We start with a 94-residue minibinder set against a pentapeptide repeat-containing protein from an unclassified Chloroflexota bacterium. Every structure and binding outcome described here comes from computation, and none has been measured.

Target sequence: MIVPYQALTEIIELHKKYLSGQEGGIKACLKGAELYGANLTGVNLAEADLQEASLKRSLLWGANLESADFKGANFKRANMEEANLKNACLEGAHLKGANLYQADLRGANLANADLEDAVFEASHYNAKTIWPEKFDPIAAGSIYDND

Starting binder sequence: SKGDTVVPQIFKMIGKVMQAAVESESDEPTEFTKTGTATSPDGTEYPVTVTIIKDGKKHTATVVVENYDKLSDDQKRRIDRAVSLINPTKDDNN

Here is the predicted structure of the unmutated complex.
């Protein structure tokens, strides 16, 4: 589903109202959205539904994606440096070549995700983080935190 | 914060140029350029030019930073990585 730029801006603004409890807020639903190369730098999409969205080469530097649902989403070569992905669902997500340098992955679910060539240096995870089978977060440079 | 890092300022510039490129509906090779200045907390200025050439589904990014040699190795690596994420690879049929 292709999302026009004007529609995306409105969705994000209504989502901000949702997160703050303001009247008229609507939780962002971008399931299956086509967001190739989208500038989402610093956006707050916490709790948003982005299942199966295409976020290839999107710019998510410093975005708040806490508890967002990215099941089956495509992040190939996305820049997610310093993104907050705490408690996000990334089950089955495609992260090939994605940059997660200094991202916060505590509590994130990366089961069955494709992490080939992704950068996890200086990212953070904890005991609740679920990694794909055979992935070694310590070898990838991710940092274990207790919370 | 803006006061602590040059790299975030450059990333924001890259984001704006990439957005313009993605929003373009032209099928012909088209260049998108933005100039600006990133400033460190100590007052050092880094004039920056971001250029993205859109050619169909492929994007080629060039970022020129004046005073680049004054950046730390970590800053250089982060900038270079951000540019490489845009540029084509052998798997770049998407």

The binder rests its two helices on a surface made mostly of loops. From helix 1, P8 and F11 lie against the target's W61, M18 against its L59, and Q19 and E23 against its Y5. From helix 2, R78 pairs with the target's E81 and E82, while the backbone around L85 hydrogen-bonds to the target's R57 and R77. Each mutant is built on, and compared with, the best design so far, which we call the reference. Changes always refer to binder residues.

The first mutant makes K57→Y in a loop and H59→Q in strand 3. The histidine rests on the target's Y36, which the lysine only grazes. In this model, the pair appears to leave the binder much worse at binding the target. The mutant cannot be placed reliably, so there are no new contacts to read, and we cannot tell which change is responsible. The starting design remains the reference.

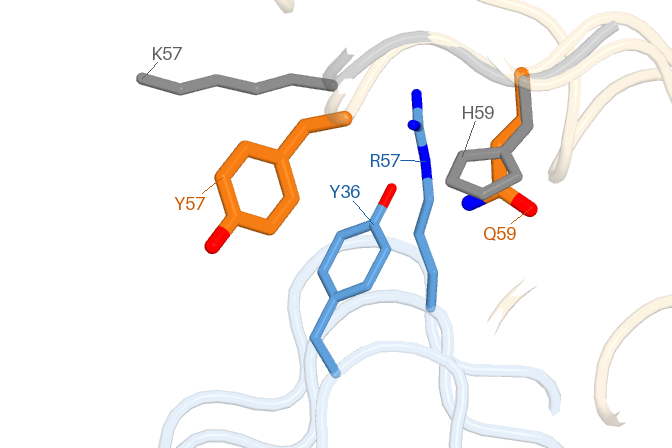
H59→Q and K57→Y near the target's Y36 and R57, with the mutant laid onto the earlier pose, old side chains in gray, new ones in orange and target residues in blue. Here and below, any dashes link polar atoms that lie close in one sampled model; the text follows the consensus of the predictions, so the two can differ.

Next come F11→Y and K16→E, both in helix 1. F11 sits against the target's W61 and E81, and K16 brushes its N39. Carrying these changes, the binder is predicted to bind better than the reference. Y11 preserves the ring's packing and adds a hydrogen bond to E81, while E16 remains at the fringe of N39. Elsewhere, the binder's Q19 loses its hydrogen bond to N39, and the binder's R77 its salt bridge to the target's E121. The new hydroxyl is a plausible source of the gain, since a carboxylate is a good acceptor, but the glutamate may contribute. Both changes are kept.

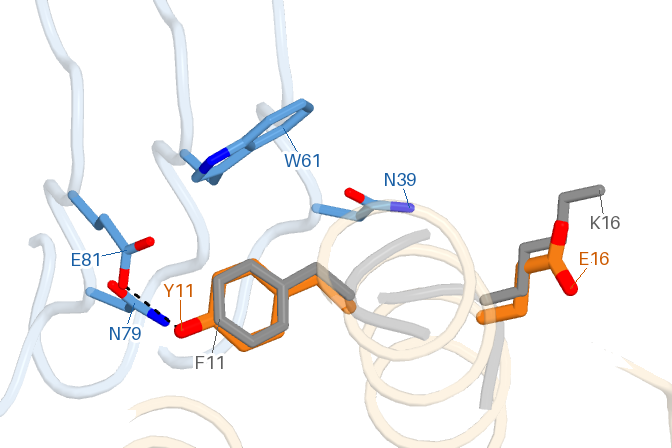
F11→Y and K16→E with the target's N39, W61, N79 and E81.

Now consider E23→L in helix 1 and L85→Y in helix 2. E23 leans on the target's Y5. L85 nestles against the target's R77 and N79, and its backbone hydrogen-bonds to R57 and R77 there. For binding, the combination is predicted to be strongly detrimental. L23 still meets Y5. Y85 reaches across the target's A78, G97, A98 and N99 and bonds to the backbone of G97, but gives up the N79 contact and the backbone bond to R77. The ring may not fit as leucine does, and a longer list of contacts need not mean a better interface. We keep neither change.

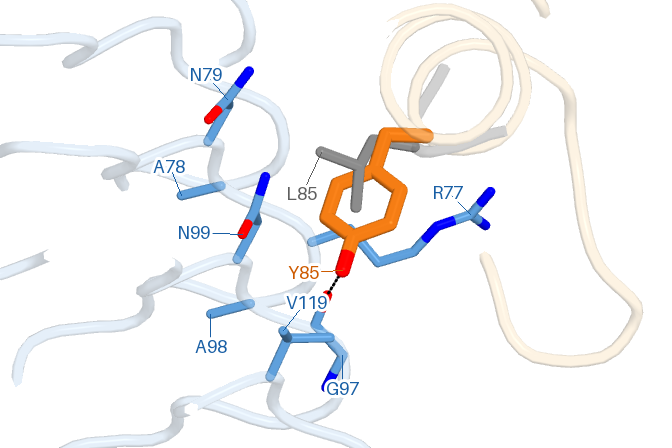
L85→Y among the target's R77, A78, N79, G97, A98, N99 and V119.

Another mutant combines I14→Y in helix 1 with R81→L in helix 2. The isoleucine hardly reaches the target's L59, and the arginine lies along its N99. If I had to sum up the prediction, it would be "much worse". No dependable bound arrangement emerges. A bulky ring at 14 could crowd its surroundings, or leucine could be a poor substitute for a long, polar side chain beside N99, and we cannot separate the two. The reference stands.

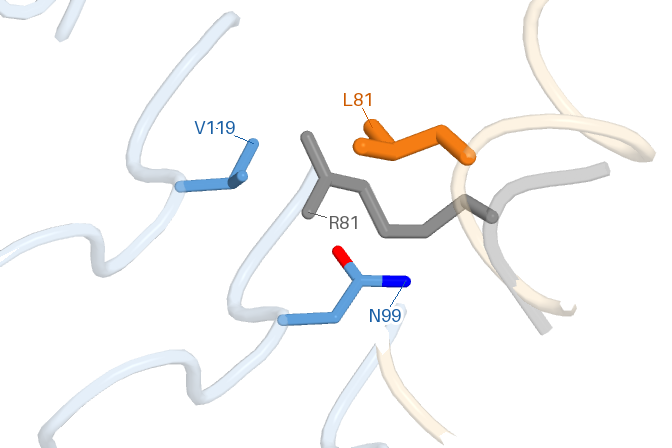
R81→L beside the target's N99 and V119.

Take K12→F in helix 1 and T89→D in the loop after helix 2. K12 has no lasting contact with the target, and T89 just skims the target's R77. Were the binder to take on both, the expected result would be an improvement in binding. D89 settles against that arginine and forms a salt bridge, while F12 finds no consistent partner. The binder's own R77 also regains its bridge to the target's E121. Placing an acid beside a positive charge is the likeliest explanation, though it is not tested alone. This mutant becomes the reference.

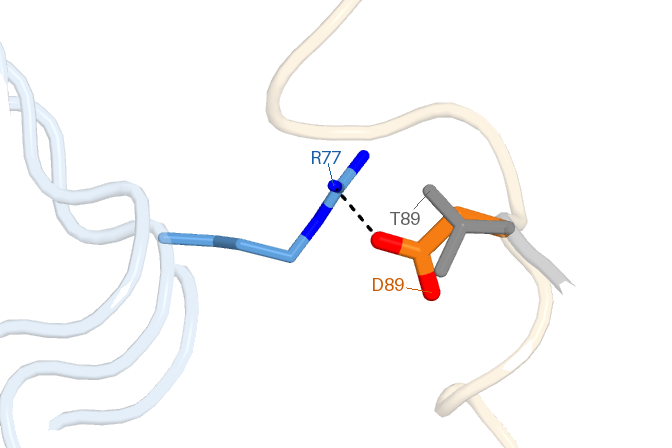
T89→D next to the target's R77.

We turn to Q19→I and L85→M. Q19, in helix 1, both touches and hydrogen-bonds to the target's Y5, and L85 sits against the target's R77 and N79. Judged against the reference, the pair confers greatly diminished predicted binding. The model offers no trustworthy pose. Isoleucine cannot make glutamine's side-chain hydrogen bond, and methionine, though hydrophobic, lacks leucine's branched shape. Either could matter, and both are dropped.

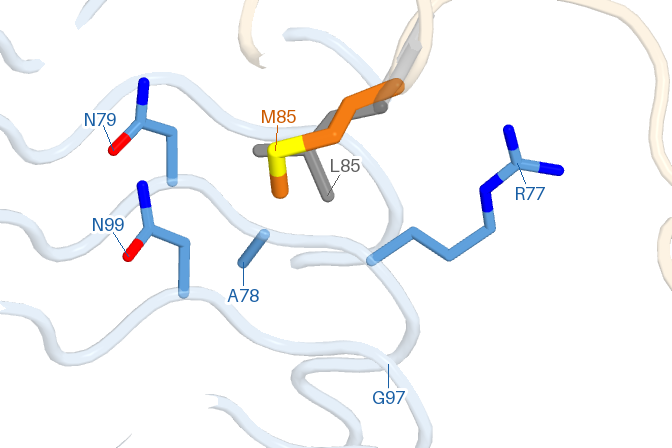
L85→M with the target's R77, A78, N79, G97 and N99.

The next pair is E23→A and N87→H. E23 contacts the target's Y5, while N87, in the loop after helix 2, bonds through its backbone to the target's R57 and R77. In this model, the changes appear to leave the binder about as good at binding as before. A23 lets go of Y5, H87 retains the backbone bonds, and the binder's M18 shifts from the target's L59 to its G37. Backbone bonds can survive a side-chain swap, and the contact at 23 seems dispensable, which points to L85→Y as the costlier partner of E23→L earlier. The reference is unchanged.

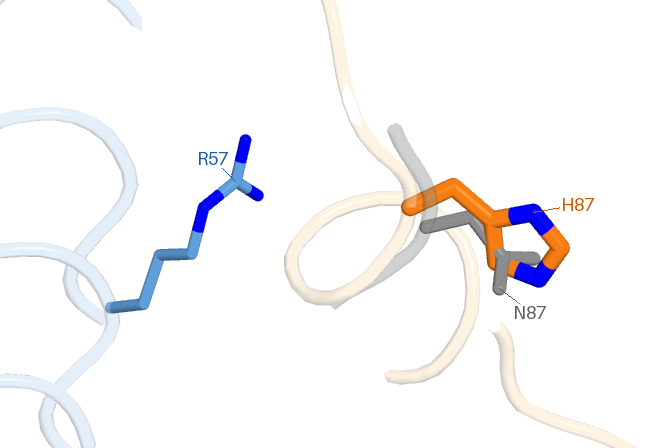
N87→H near the target's R57.

Now we make T35→D in strand 1 and A82→G in helix 2. T35 makes no regular contact with the target, and A82 only grazes its N79. With these changes, the binder is improved in predicted binding relative to the reference. Neither new residue gains a contact. Instead, the binder's Y11 picks up the target's N79, M18 moves from the target's L59 to its Y36 and G37, and R78 loses its salt bridge to the target's E82. Removing a methyl group might let the helices settle differently, but the contacts give no clear explanation. Both changes go forward.

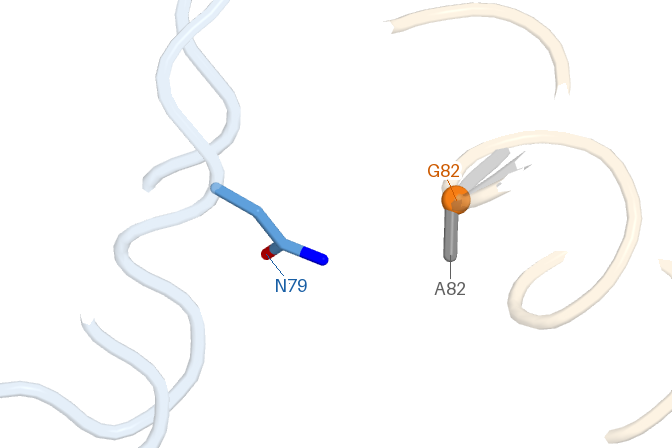
A82→G beside the target's N79.

Consider I86→Q at the end of helix 2, together with D89→L. The backbone of I86 hydrogen-bonds to the target's R57, and D89 forms its salt bridge with the target's R77. For binding, this pair is expected to be detrimental. L89 still touches the arginine but has no charge to pair with it. The binder's positions 85 and 86 both lose their backbone bonds to R57, although its R78 recovers the bridge to the target's E82. A looser hold on the target's arginines probably accounts for the loss, and the mutant is set aside.

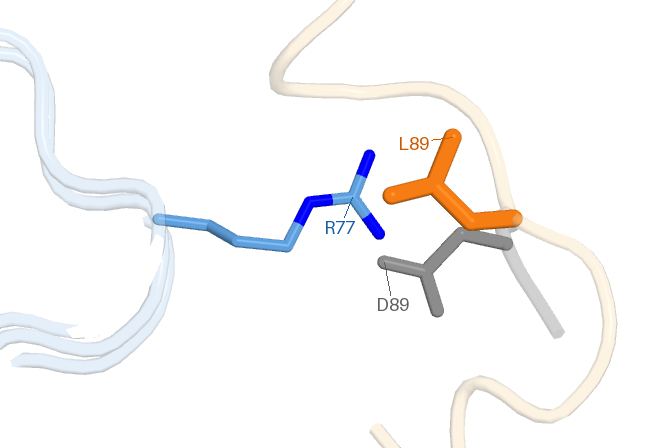
D89→L next to the target's R77.

Next are V22→A in helix 1 and R78→E in helix 2. V22 rests on the target's Y36, and R78 pairs with its E81 while lying against its Y101. Summed up briefly, the computed verdict is "far worse". The binder no longer has a convincing position on the target. Charge reversal is the natural suspect, since it would put an acid beside the target's E81 and E82, though shrinking the valine may also cost packing. Neither change is retained.

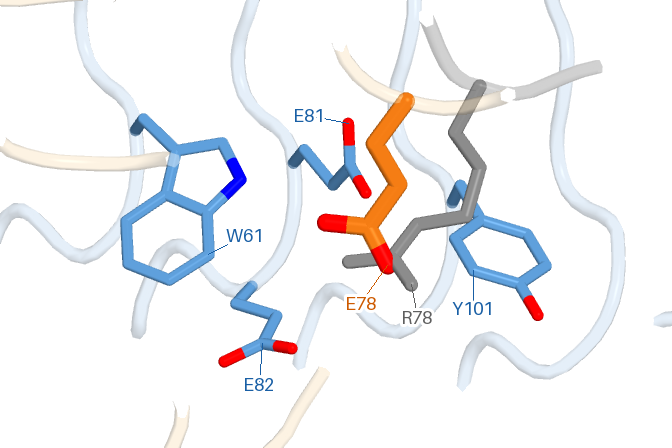
R78→E with the target's W61, E81, E82 and Y101.

The following mutant carries M18→F in helix 1, K34→L in strand 1 and H59→Y in strand 3. M18 lies on the target's Y36 and G37, K34 has no steady partner on the target, and H59 both touches and hydrogen-bonds to Y36. Were the binder to adopt all three, the model predicts a gain in binding. F18 keeps methionine's contacts and extends to the target's R57. Y59 only brushes Y36 and R57, and L34 stays out of the interface. Along helix 1, F12, E16 and Q19 now all engage the target's N39. A flat ring suits the neighborhood of a tyrosine, a glycine and an arginine, so F18 may seat the helix better, though the credit cannot be divided. This is the new reference.

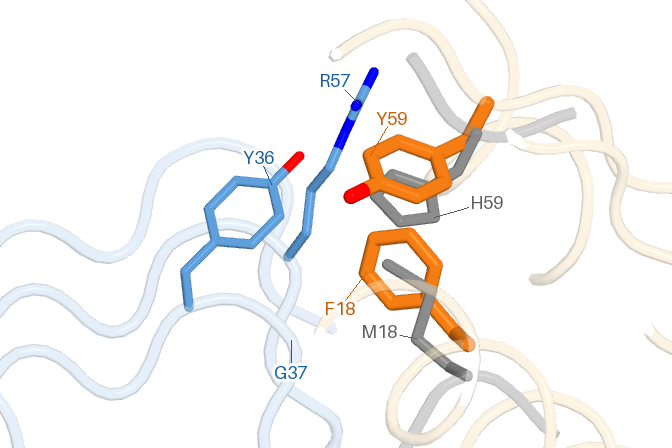
M18→F and H59→Y with the target's Y36, G37 and R57.

Now take Y11→F and L85→Q. Y11 contacts the target's L59, W61, N79 and E81 and hydrogen-bonds to E81, while L85 holds its place by the target's R77 and N79. Judged against the reference, these changes confer sharply reduced binding in the model. F11 loses the hydrogen bond and the N79 contact. Q85 bonds to the target's backbone at A78 and G97, but loses both the packing and the backbone bond to the target's R77. Aromatic, flexible and polar replacements at 85 have each accompanied a large loss, suggesting that leucine's particular shape matters, although the missing hydroxyl at 11 may add to the cost here. We discard both.

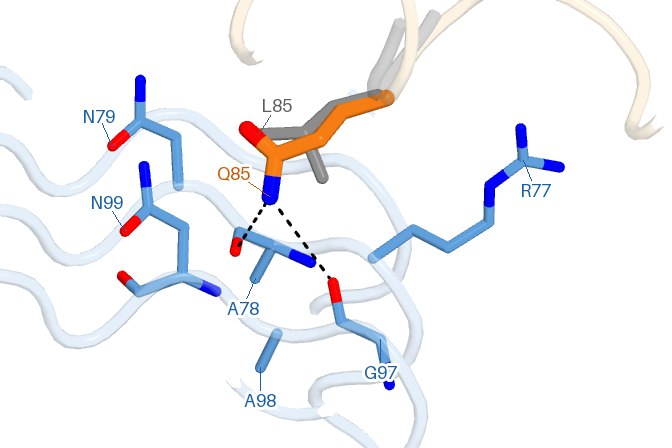
L85→Q among the target's R77, A78, N79, G97, A98 and N99.

We move to E16→R in helix 1 and D74→E in helix 2. E16 hydrogen-bonds to the target's N39, and D74 to its Y101. In this model, the pair appears to leave the binder worse at binding. E74 still bonds to Y101, whereas R16 makes only passing contact with N39. The lost bond at 16 is the more visible cause, but the longer acid at 74 could also sit less comfortably. The reference stays.

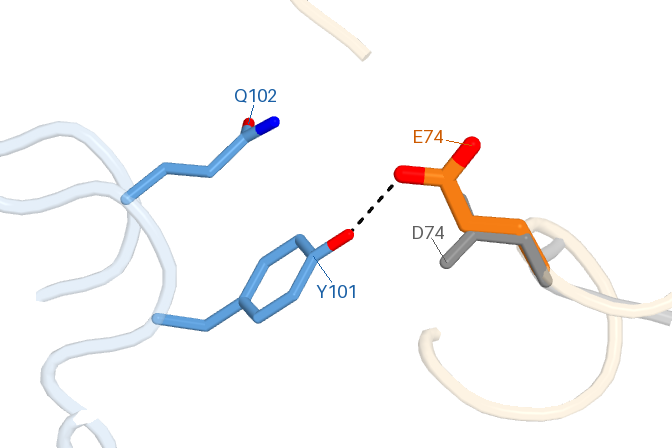
D74→E near the target's Y101 and Q102.

Consider Q19→N in helix 1 and R77→T in helix 2. Q19 touches the target's Y5 and bonds to the backbone of its N39, while the binder's R77 now only skims the target's Y101. Carrying both, the binder is essentially unchanged in predicted binding. N19 gives up those contacts for a hydrogen bond to the backbone of the target's G37, and T77 has no lasting contact. The shorter amide seems to find an adequate substitute partner, and the arginine apparently contributes little. With no gain, we keep the reference.

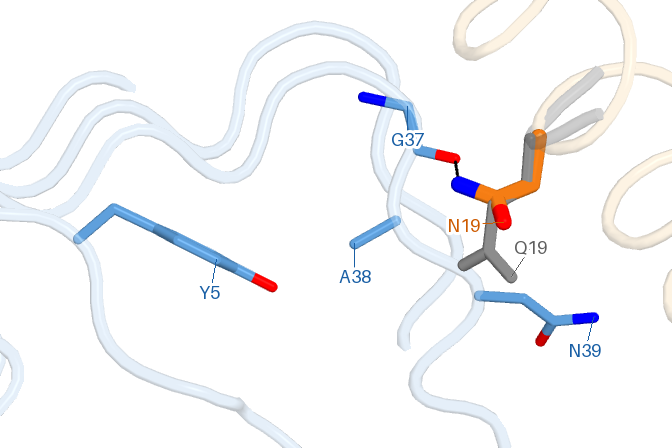
Q19→N with the target's Y5, G37, A38 and N39.

Now come Y11→I and E16→K. Y11 spans the target's L59, W61, N79 and E81, with a hydrogen bond to E81, and E16 bonds to the target's N39. For binding, the modelled effect is detrimental. I11 keeps only the hydrophobic neighbors L59 and W61, and K16 barely reaches N39. The binder's V7 and R78 gain contact with W61, and its D91 pairs with the target's K96, but apparently not enough to compensate. Each change removes a hydrogen bond, so either or both may explain the loss, and neither is kept.

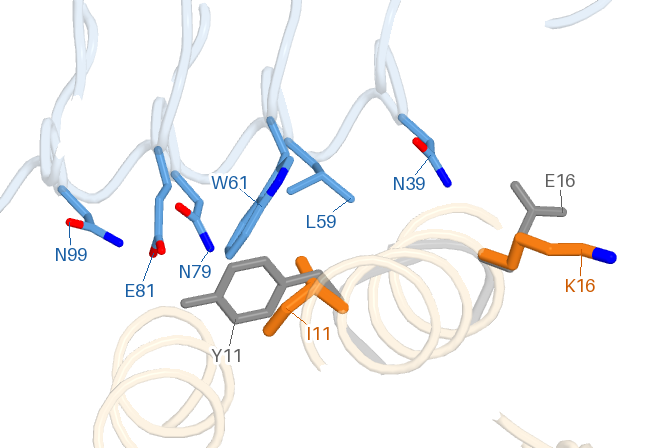
Y11→I and E16→K with the target's N39, L59, W61, N79, E81 and N99.

The best design overall is therefore the reference established by M18→F, K34→L and H59→Y, which also carries F11→Y, K12→F, K16→E, T35→D, A82→G and T89→D. It is predicted to bind far better than the start, and its interface is modelled with confidence.

Final binder sequence: SKGDTVVPQIYFMIGEVFQAAVESESDEPTEFTLDGTATSPDGTEYPVTVTIIKDGKKYTATVVVENYDKLSDDQKRRIDRGVSLINPDKDDNN

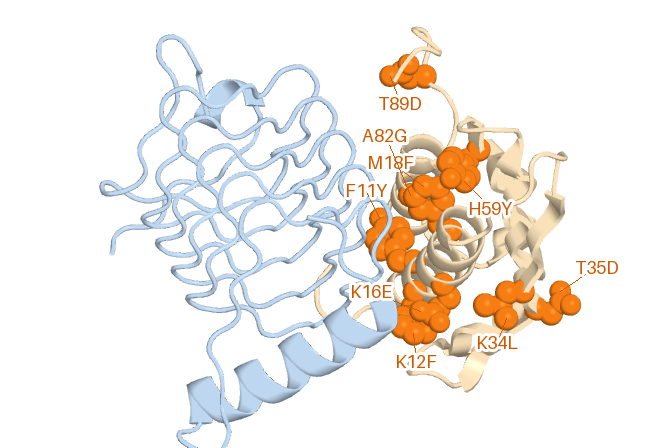
The whole final complex, with the target in pale blue, the binder in pale orange and side chains that differ from the start as orange spheres.

What does this target want from a binder? Since the changes always come in groups, the lesson at each position is an inference. On helix 1, the predictions favor tyrosine at 11, with its ring on the target's W61 and its hydroxyl at E81, and phenylalanine at 18 against the target's Y36, G37 and R57. Around the target's N39, they favor phenylalanine at 12, glutamate at 16 and an amide side chain at 19. On helix 2 and the loop beyond, they favor arginine at 78 facing the target's E81, leucine at 85 against its R77 and N79, and aspartate at 89 to pair with that same arginine. The binder's backbone from 84 to 87 should stay bonded to the target's R57 and R77, and its V22, D74 and R81 are best left in place. The side chains at 23, 77 and 87 appear more forgiving. The predictions argue against replacing L85, putting an acid at 78 or a positive charge at 16, and removing the hydroxyl at 11 or the charge at 89.